A lysine projecting from a loop of the target, a VRR-NUC domain-containing protein, lies where the two chains of an antibody Fv meet, and both VH and VL reach it. The structures and binding effects described here come from prediction rather than measurement.

Target sequence: MREKQVEQALVKAVKARGGICPKFVSPGLSGVPDRLVLMPNRKMGFVEVKAPGKKPRALQLYRMKQLTDLGFKCFVLDEVEQIPALIEKIGGGDV

Starting Fv: VH: QVQLVQSGAEVKKPGASVKVSCKASGYTFTDYNMHWVRQAPGQGLEWMGYINPKTGKTSYHQNFKDRVTMTRDTSISTAYMELSRLRSDDTAVYYCARSEPYEFSVKDLDIWGQGTTVTVSS VL: DIVMSQSPSSLSASVGDRVTITCKSSQSIYLDVFLKYALAWYQQKPGKSPKLLIYWAKYRASGVPDRFSGSGSGTDFTLTISSLQPEDFATYYCQQSLTGSTFGQGTKLEIK

Modelled complex:
């Protein structure tokens, strides 16, 4: 399965659960995650999409660390089967 | 060709120190963490700690925290592990091995040095 | 420390056999950011450095034959060799890398 197929599956699953999944583009800050997942009740996460088994580059890991240090959720998604768990972790638990 | 080449075998007396070097080539030295793992004769693998060569930051296993120092020289792409107050049960092969620099956790060790035999005998 | 318990400690098998080695962690080793288990398998032949076989519990490292596979979930993990070859004589180690690093005690695989 290719990265594009994993990304398309993410977008579809997020929409099906009442969210939106726009591309995250930051011309002034390289290495940011590919996508935002925005869910009801102000739940959100950053998602880096990869082909199965592929690891993020060093700069991408550094950016995800910066975001998680600020309290944001970040995920690396490389398999379609992980999408339900990812969405649950973004929208899981409470208010 | 990605490669880690370690310094040669050492024979030490109890109470001495040993410093093992690990020279990296074929990749950007500061982009990967460097780990040290030892193996006593006939025994399994024992993780000692790692260094982030970009920052110099280290993390040591509690069993070695008081005796180990990990350093590097980025100008020659070389990592060092120094173990002090040696005793006979420190006799082992000492390996360097690299991993991705995951700020979240230690990762898999994809490239290993050839090992350095350290013998501590009274 | 997270304790990694391997079994068996040794086994004998014939060329062509299916071999299974297990590894149990004393607690969860799930990496939330990667949605993966922080579990690797290594092969070590006598007198040689260890070689990475499997990372994230199930992904083969580059150049590793497809007869090697990893599986598992929760705290229970398995390395399988589907058809044992003569060059597969080695000691196999699992490793957790969630907090620090811990190796299992090793499993020595011998040919009958």

Numbering is sequential along each chain. Antibody residues carry the prefix VH or VL, and those without a prefix belong to the target.

The lysine is Lys55. On one side of it, CDR-H3 lies against a helix bearing Leu61, Met64, Lys65 and Thr68. CDR-L1 meets the strand at Val76 and extends to Gln82, Leu86 and Lys89, while CDR-L2 covers Gly53 and Glu79. Each mutant is made from, and compared with, the parent sequence, meaning the best design up to that point.

## Histidine at VH 100

VH Glu100, which rests against Lys55, is changed to His. The substitution is predicted to be neutral and is not kept. Histidine touches the same lysine, suggesting that this contact does not need a negative charge.

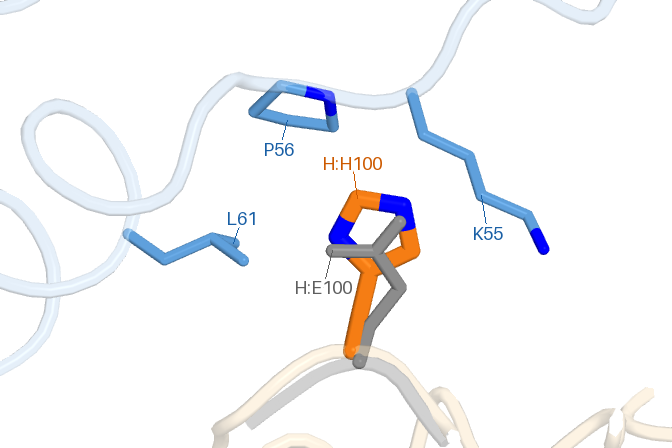
VH Glu100 to His near Lys55, Pro56 and Leu61, with the old side chain in gray, the new one in orange and target residues in blue. These views use one predicted model apiece and draw its polar contacts as dashes; the text counts only contacts that most of the models share.

## VH 53, 101 and 104

This mutant combines VH Pro53 to Leu, VH Pro101 to Ile and VH Phe104 to Leu. The first proline has no stable target contact, the second grazes Leu61, and the phenylalanine lies across Met64, Lys65 and Thr68. Predicted affinity stays about level, so the parent sequence stands. VH Leu53 remains off the target, VH Ile101 only brushes Leu61, and VH Leu104 retains just Thr68. The broad aromatic contact appears dispensable in this combination.

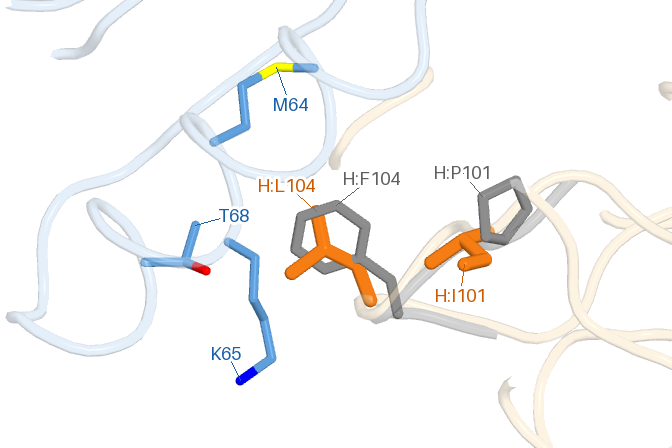
VH Phe104 to Leu and VH Pro101 to Ile, shown with Met64, Lys65 and Thr68.

## VH 34, 102 and 106

VH Tyr102 to Gly removes a ring that sits on Leu61. It comes with VH Met34 to Ile and VH Val106 to Leu, at positions lacking steady target contact. The modelled interaction is essentially unchanged, and none is retained. Neither VH Gly102 nor VH Ile34 engages the target, but VH Leu106 now reaches Leu61, perhaps compensating for the missing ring.

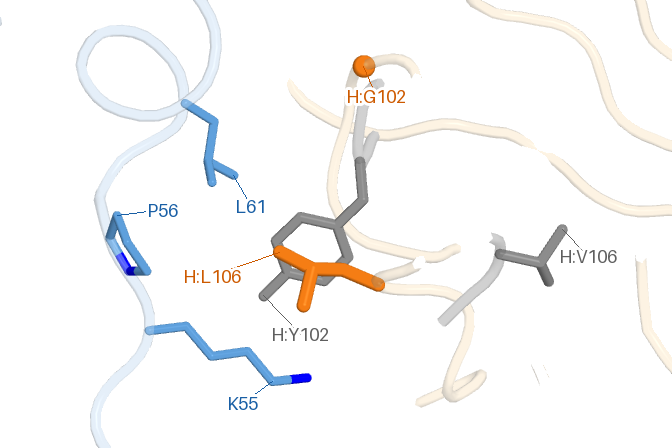
VH Tyr102 to Gly and VH Val106 to Leu near Lys55, Pro56 and Leu61.

## VH 33, 100 and 104

VH Asn33 to Tyr alters a residue outside the contact surface, VH Glu100 to Asp shortens a neighbour of Lys55, and VH Phe104 to Gly takes the ring away from Met64, Lys65 and Thr68. Together they are predicted to be neutral and are set aside. The tyrosine and glycine make no lasting contact, whereas the aspartate forms a salt bridge with Lys55 and touches Leu61. VH Asp31 also gains Ala58, and VH Tyr102 gains Lys65, which may help offset the lost packing.

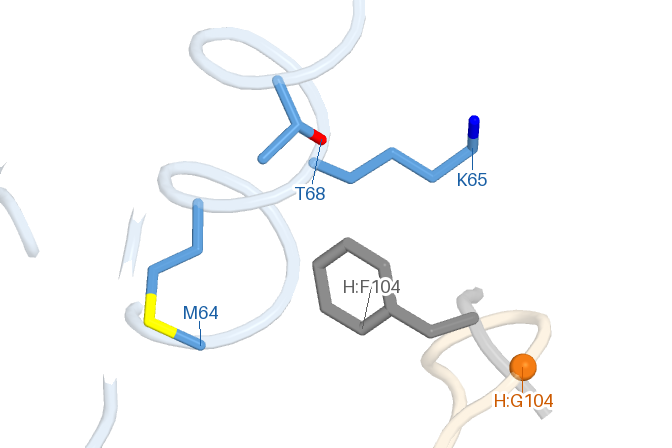
VH Phe104 to Gly opposite Met64, Lys65 and Thr68.

## Asparagine at VL 34

VL Phe34, nestled against Pro56, Leu61 and Val76, is changed to Asn. The modelled interface deteriorates sharply, and the phenylalanine stays. Asparagine makes only glancing contact with Val76 and Gln82. A small polar amide probably cannot cover the hydrophobic patch formed where the target's loop, helix and strand converge.

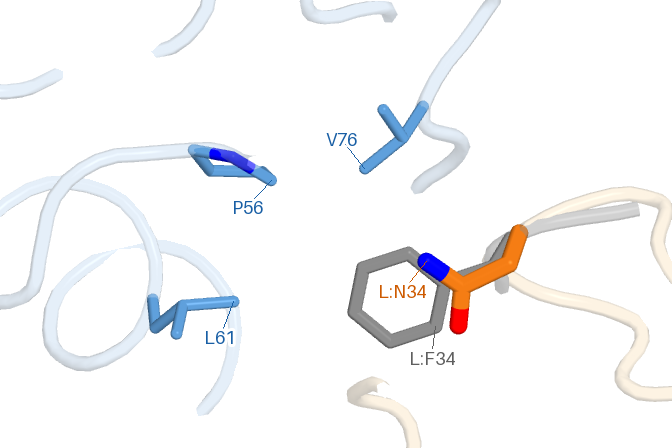
VL Phe34 to Asn among Pro56, Leu61 and Val76.

## VH 101 and 102

VH Pro101 to Ile is paired with VH Tyr102 to Gly, replacing residues that touch Leu61 lightly and firmly, respectively. Predicted affinity hardly moves, leaving the parent sequence in place. The isoleucine skims Leu61 and the glycine loses contact, but VH Glu103 now packs against that leucine. Again a neighbour seems able to stand in for the tyrosine.

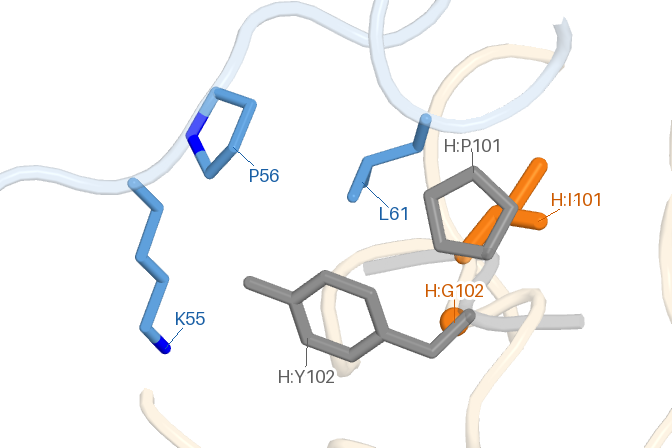
VH Tyr102 to Gly and VH Pro101 to Ile beside Lys55, Pro56 and Leu61.

## Leucine at VL 33

VL Val33, whose backbone forms a hydrogen bond with the backbone of Val76, is changed to Leu. The modelled interaction holds roughly steady, and valine is retained. Leucine preserves the bond and adds packing against Cys74, Phe75 and Val76. The contacts do not explain why this extra packing brings no gain.

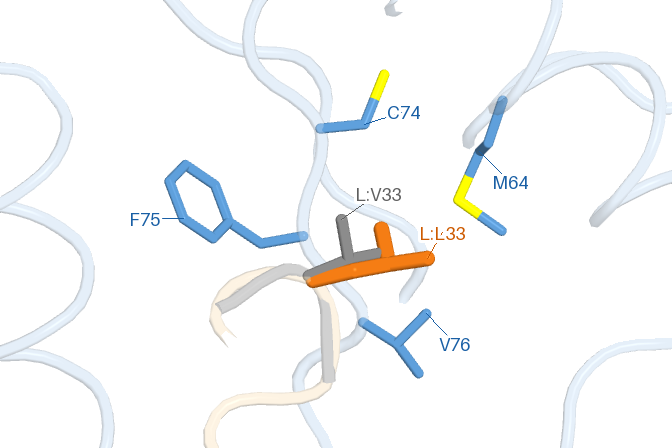
VL Val33 to Leu with Met64, Cys74, Phe75 and Val76.

## Threonine at VH 108

VH Asp108 to Thr replaces the salt-bridge partner of Lys55. The modelled interaction gets weaker, so the mutant is dropped. Threonine has no steady contact with the target, and the likely cost is the loss of the carboxylate that balances the lysine's positive charge.

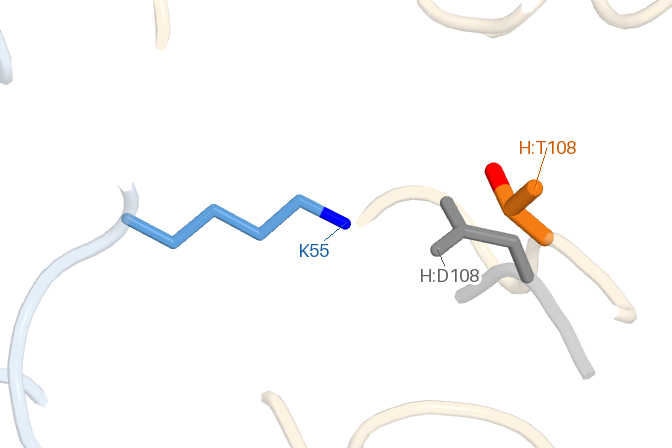
VH Asp108 to Thr next to Lys55.

## Phenylalanine at VL 56

VL Trp56, which covers Gly53 and Lys55, is changed to Phe. This is predicted to be neutral and is not carried forward. The smaller ring scarcely reaches Lys55, and VL Lys36 loses its hydrogen bond to Gln82, while VL Asp32 gains packing against Lys89. The full indole surface appears not to be essential.

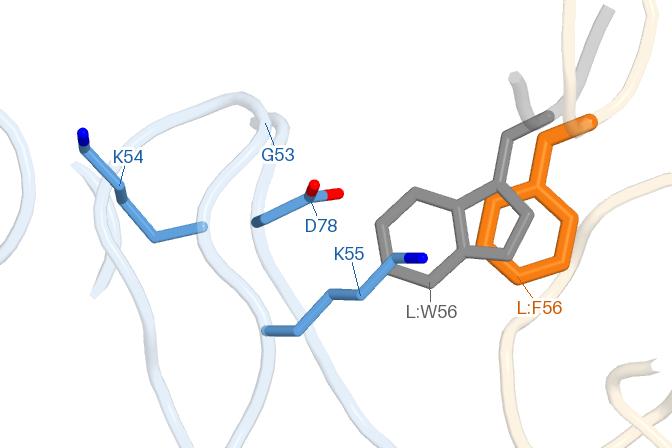
VL Trp56 to Phe alongside Gly53, Lys54, Lys55 and Asp78.

## VH 100 and VL 35

VH Glu100 to Asp, beside Lys55, is combined with VL Leu35 to Tyr. The leucine fits among Phe75, Gln82, Leu86 and Lys89, and its backbone bonds to Gln82. Predicted affinity falls, and the parent sequence is kept. Although the aspartate forms a salt bridge with Lys55 and VL Trp56 gains Lys54, the tyrosine lacks the Lys89 contact and the backbone hydrogen bond. VL Lys36 also loses its bond to Gln82. Since the aspartate is tolerated in an earlier mutant, a poor fit of the bulky tyrosine is the likelier cause, though it is not tested alone.

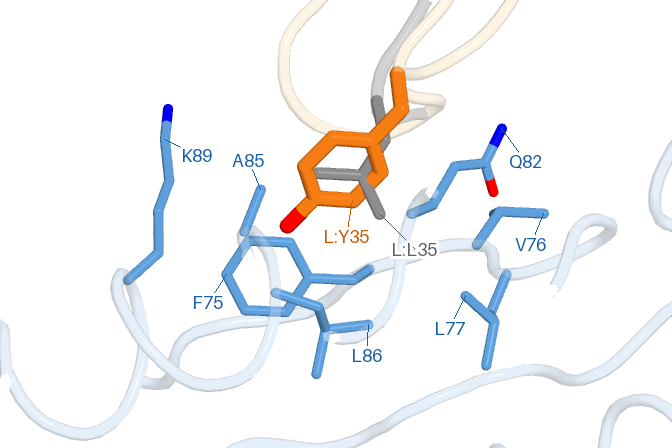
VL Leu35 to Tyr, with surroundings including Phe75, Gln82, Leu86 and Lys89.

## VH 100, 102 and 104

VH Glu100 to His, VH Tyr102 to Gly and VH Phe104 to Leu now appear together. The original residues contact Lys55, Leu61 and the helical face of Met64, Lys65 and Thr68, respectively. The modelled interface improves, and this mutant becomes the parent sequence.

The histidine spans Lys55 and Leu61, the glycine makes no stable contact, and the leucine rests on Met64 and Lys65. Each substitution has already appeared in a neutral mutant, so the benefit seems to depend on their combination. Possibly the flexible glycine lets its neighbours settle better against the helix.

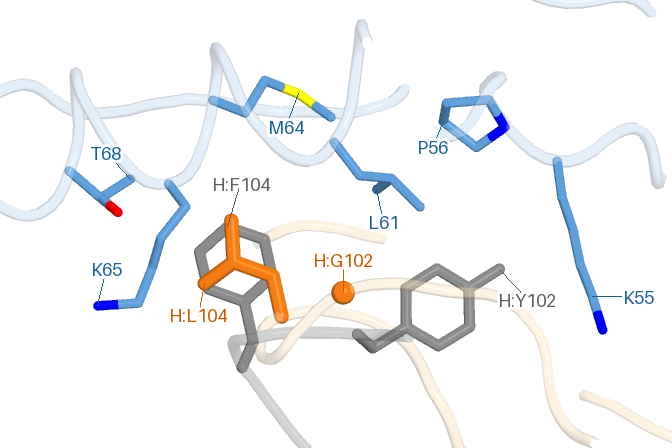
VH Phe104 to Leu and VH Tyr102 to Gly, with Lys55, Leu61, Met64, Lys65 and Thr68.

## VL 31 and 36

VL Leu31 to Asn changes a residue without steady target contact, while VL Lys36 to His replaces one that forms a salt bridge with Asp78 and a hydrogen bond with Gln82. The pair is predicted to be beneficial, and both enter the parent sequence.

The histidine forms hydrogen bonds with Asp78 and Gln82 and lies against Asp78 and Glu79. The asparagine stays off the target, while VL Trp56 gains Lys54 and VL Tyr59 gains Pro52. A compact polar ring may suit this acidic loop better than a flexible lysine, but an indirect contribution from the asparagine cannot be excluded.

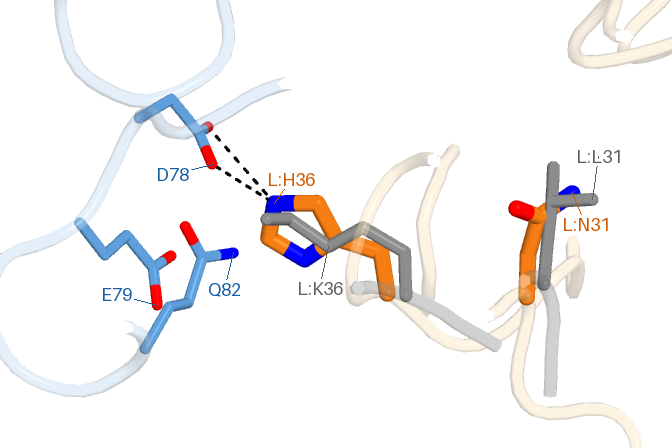
VL Lys36 to His and VL Leu31 to Asn, shown with Asp78, Glu79 and Gln82.

## VL 33 and 35

VL Val33 to Tyr is combined with VL Leu35 to Arg. The valine pairs with the Val76 backbone, and the leucine contacts Gln82, Leu86 and Lys89, with a backbone hydrogen bond to Gln82. Predicted affinity falls steeply, and both are discarded. The complex cannot be modelled reliably, so new contacts are unknown. Arginine plausibly brings an unfavourable charge to a partly hydrophobic site beside Lys89, although the tyrosine could also crowd the strand.

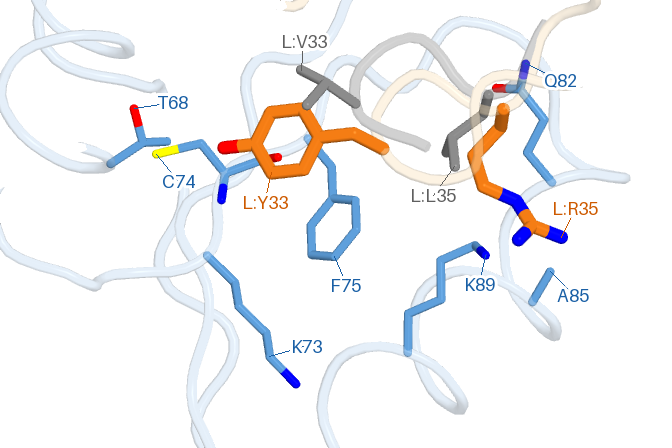
VL Leu35 to Arg and VL Val33 to Tyr, overlaid on the parent pose near Cys74, Phe75, Gln82 and Lys89.

## Isoleucine at VH 101

VH Pro101, which in the current parent sequence lies against Ala58 and Leu61, is changed to Ile. The modelled interaction gets stronger, and the substitution is carried forward. Isoleucine touches the same residues, so the contacts alone do not explain the gain. In earlier neutral mutants it only grazes Leu61, suggesting that the remodelled loop now places its branched hydrophobic side chain more favourably.

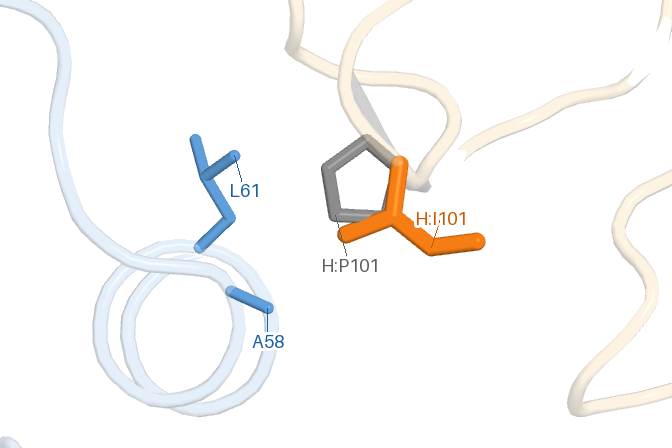
VH Pro101 to Ile against Ala58 and Leu61.

## Arginine at VH 104

VH Leu104, resting on Met64 and Lys65, is changed to Arg. The substitution is predicted to be strongly deleterious, and leucine remains. No dependable binding geometry emerges. Because earlier designs accommodate both phenylalanine and glycine here, repulsion from Lys65 is a more plausible explanation than size or lost packing alone.

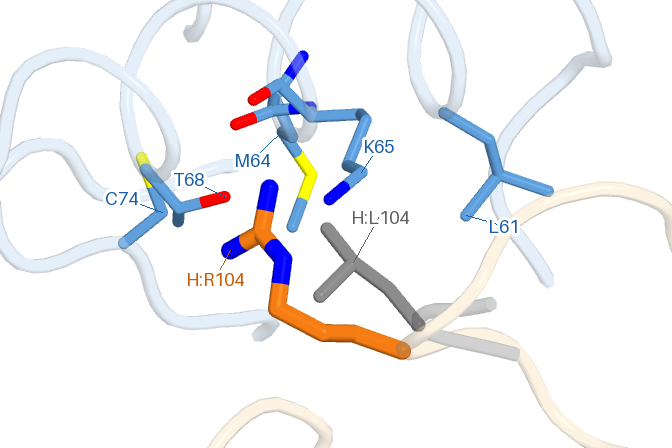
VH Leu104 to Arg, placed on the parent pose near Leu61, Met64, Lys65 and Thr68.

## VH 101 with VL 55 and 58

This mutant carries VH Ile101 to His, VL Tyr55 to Leu and VL Lys58 to Arg. The isoleucine contacts Ala58 and Leu61, the framework tyrosine leans on Lys55 and hydrogen-bonds to the Gly53 backbone, and the lysine forms a salt bridge with Glu79. The modelled interaction gets much weaker, and none is kept. The Fv's placement is too uncertain to assign contacts. Leucine cannot supply the tyrosine's hydroxyl bond, and histidine adds polarity at a nonpolar contact, but the responsible substitution is unresolved.

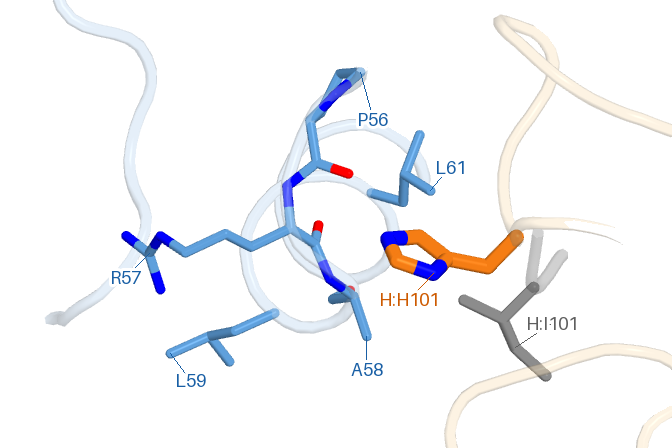
VH Ile101 to His, superimposed on the parent pose near Pro56, Arg57, Ala58 and Leu61.

## VH 100 with VL 35 and 36

VH His100 to Val alters a contact with Lys55, and VL Leu35 to Ile reshapes the side chain among Phe75, Gln82, Leu86 and Lys89. With them, VL His36 to Ala removes the ring that engages Asp78, Glu79 and Gln82. The modelled interface deteriorates severely, and the parent sequence stands. Without a trustworthy pose, any explanation is tentative: alanine cannot make the histidine's hydrogen bonds, and the beta-branched replacements may fit their loops poorly.

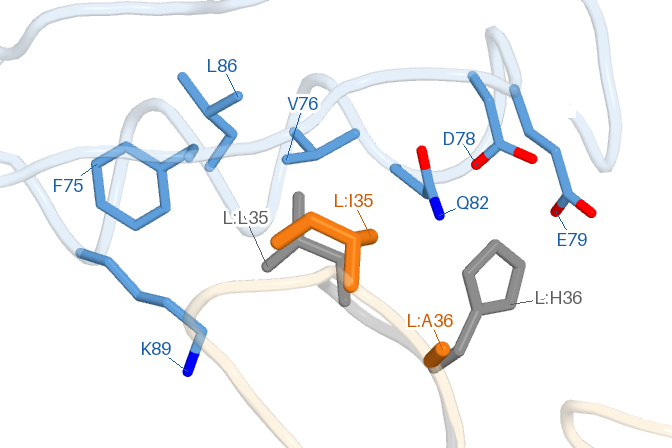
VL Leu35 to Ile and VL His36 to Ala, laid over the parent pose with Phe75, Asp78, Glu79, Gln82 and Leu86.

## The resulting design and the target's preferences

The best design carries VH Glu100 to His, VH Pro101 to Ile, VH Tyr102 to Gly, VH Phe104 to Leu, VL Leu31 to Asn and VL Lys36 to His. Its interface is modelled with confidence and is predicted to be far better than that of the starting Fv.

Final sequence: VH: QVQLVQSGAEVKKPGASVKVSCKASGYTFTDYNMHWVRQAPGQGLEWMGYINPKTGKTSYHQNFKDRVTMTRDTSISTAYMELSRLRSDDTAVYYCARSHIGELSVKDLDIWGQGTTVTVSS VL: DIVMSQSPSSLSASVGDRVTITCKSSQSIYNDVFLHYALAWYQQKPGKSPKLLIYWAKYRASGVPDRFSGSGSGTDFTLTISSLQPEDFATYYCQQSLTGSTFGQGTKLEIK

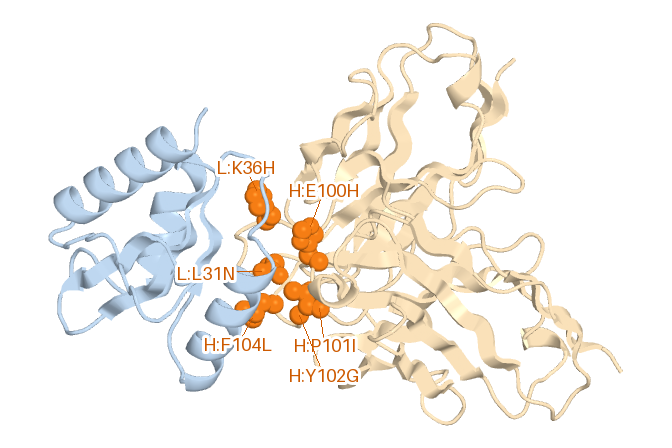
The whole final complex, with the target in pale blue, the Fv in pale orange and side chains that differ from the start as orange spheres.

The predictions favour a hydrophobic centre bordered by matched polar contacts. Single substitutions give the clearest support for an aromatic ring at VL 34, over Pro56, Leu61 and Val76, and a carboxylate at VH 108, opposite Lys55. Combined substitutions point less directly to leucine at VL 35, hydrogen-bonding histidine at VL 36, and retention of VL Tyr55 and VL Lys58. VL 33 keeps its backbone bond to Val76 with either valine or leucine, and VL 56 tolerates a smaller ring.

Along the helix, the favoured CDR-H3 combines VH His100 and VH Gly102 with aliphatic side chains at VH 101 and VH 104, an arrangement whose predicted benefit depends on context. The changes to avoid are a small polar residue at VL 34, loss of the charge at VH 108, arginine at VH 104 beside Lys65 and, probably, a bulky or positively charged side chain at VL 35 beside Lys89.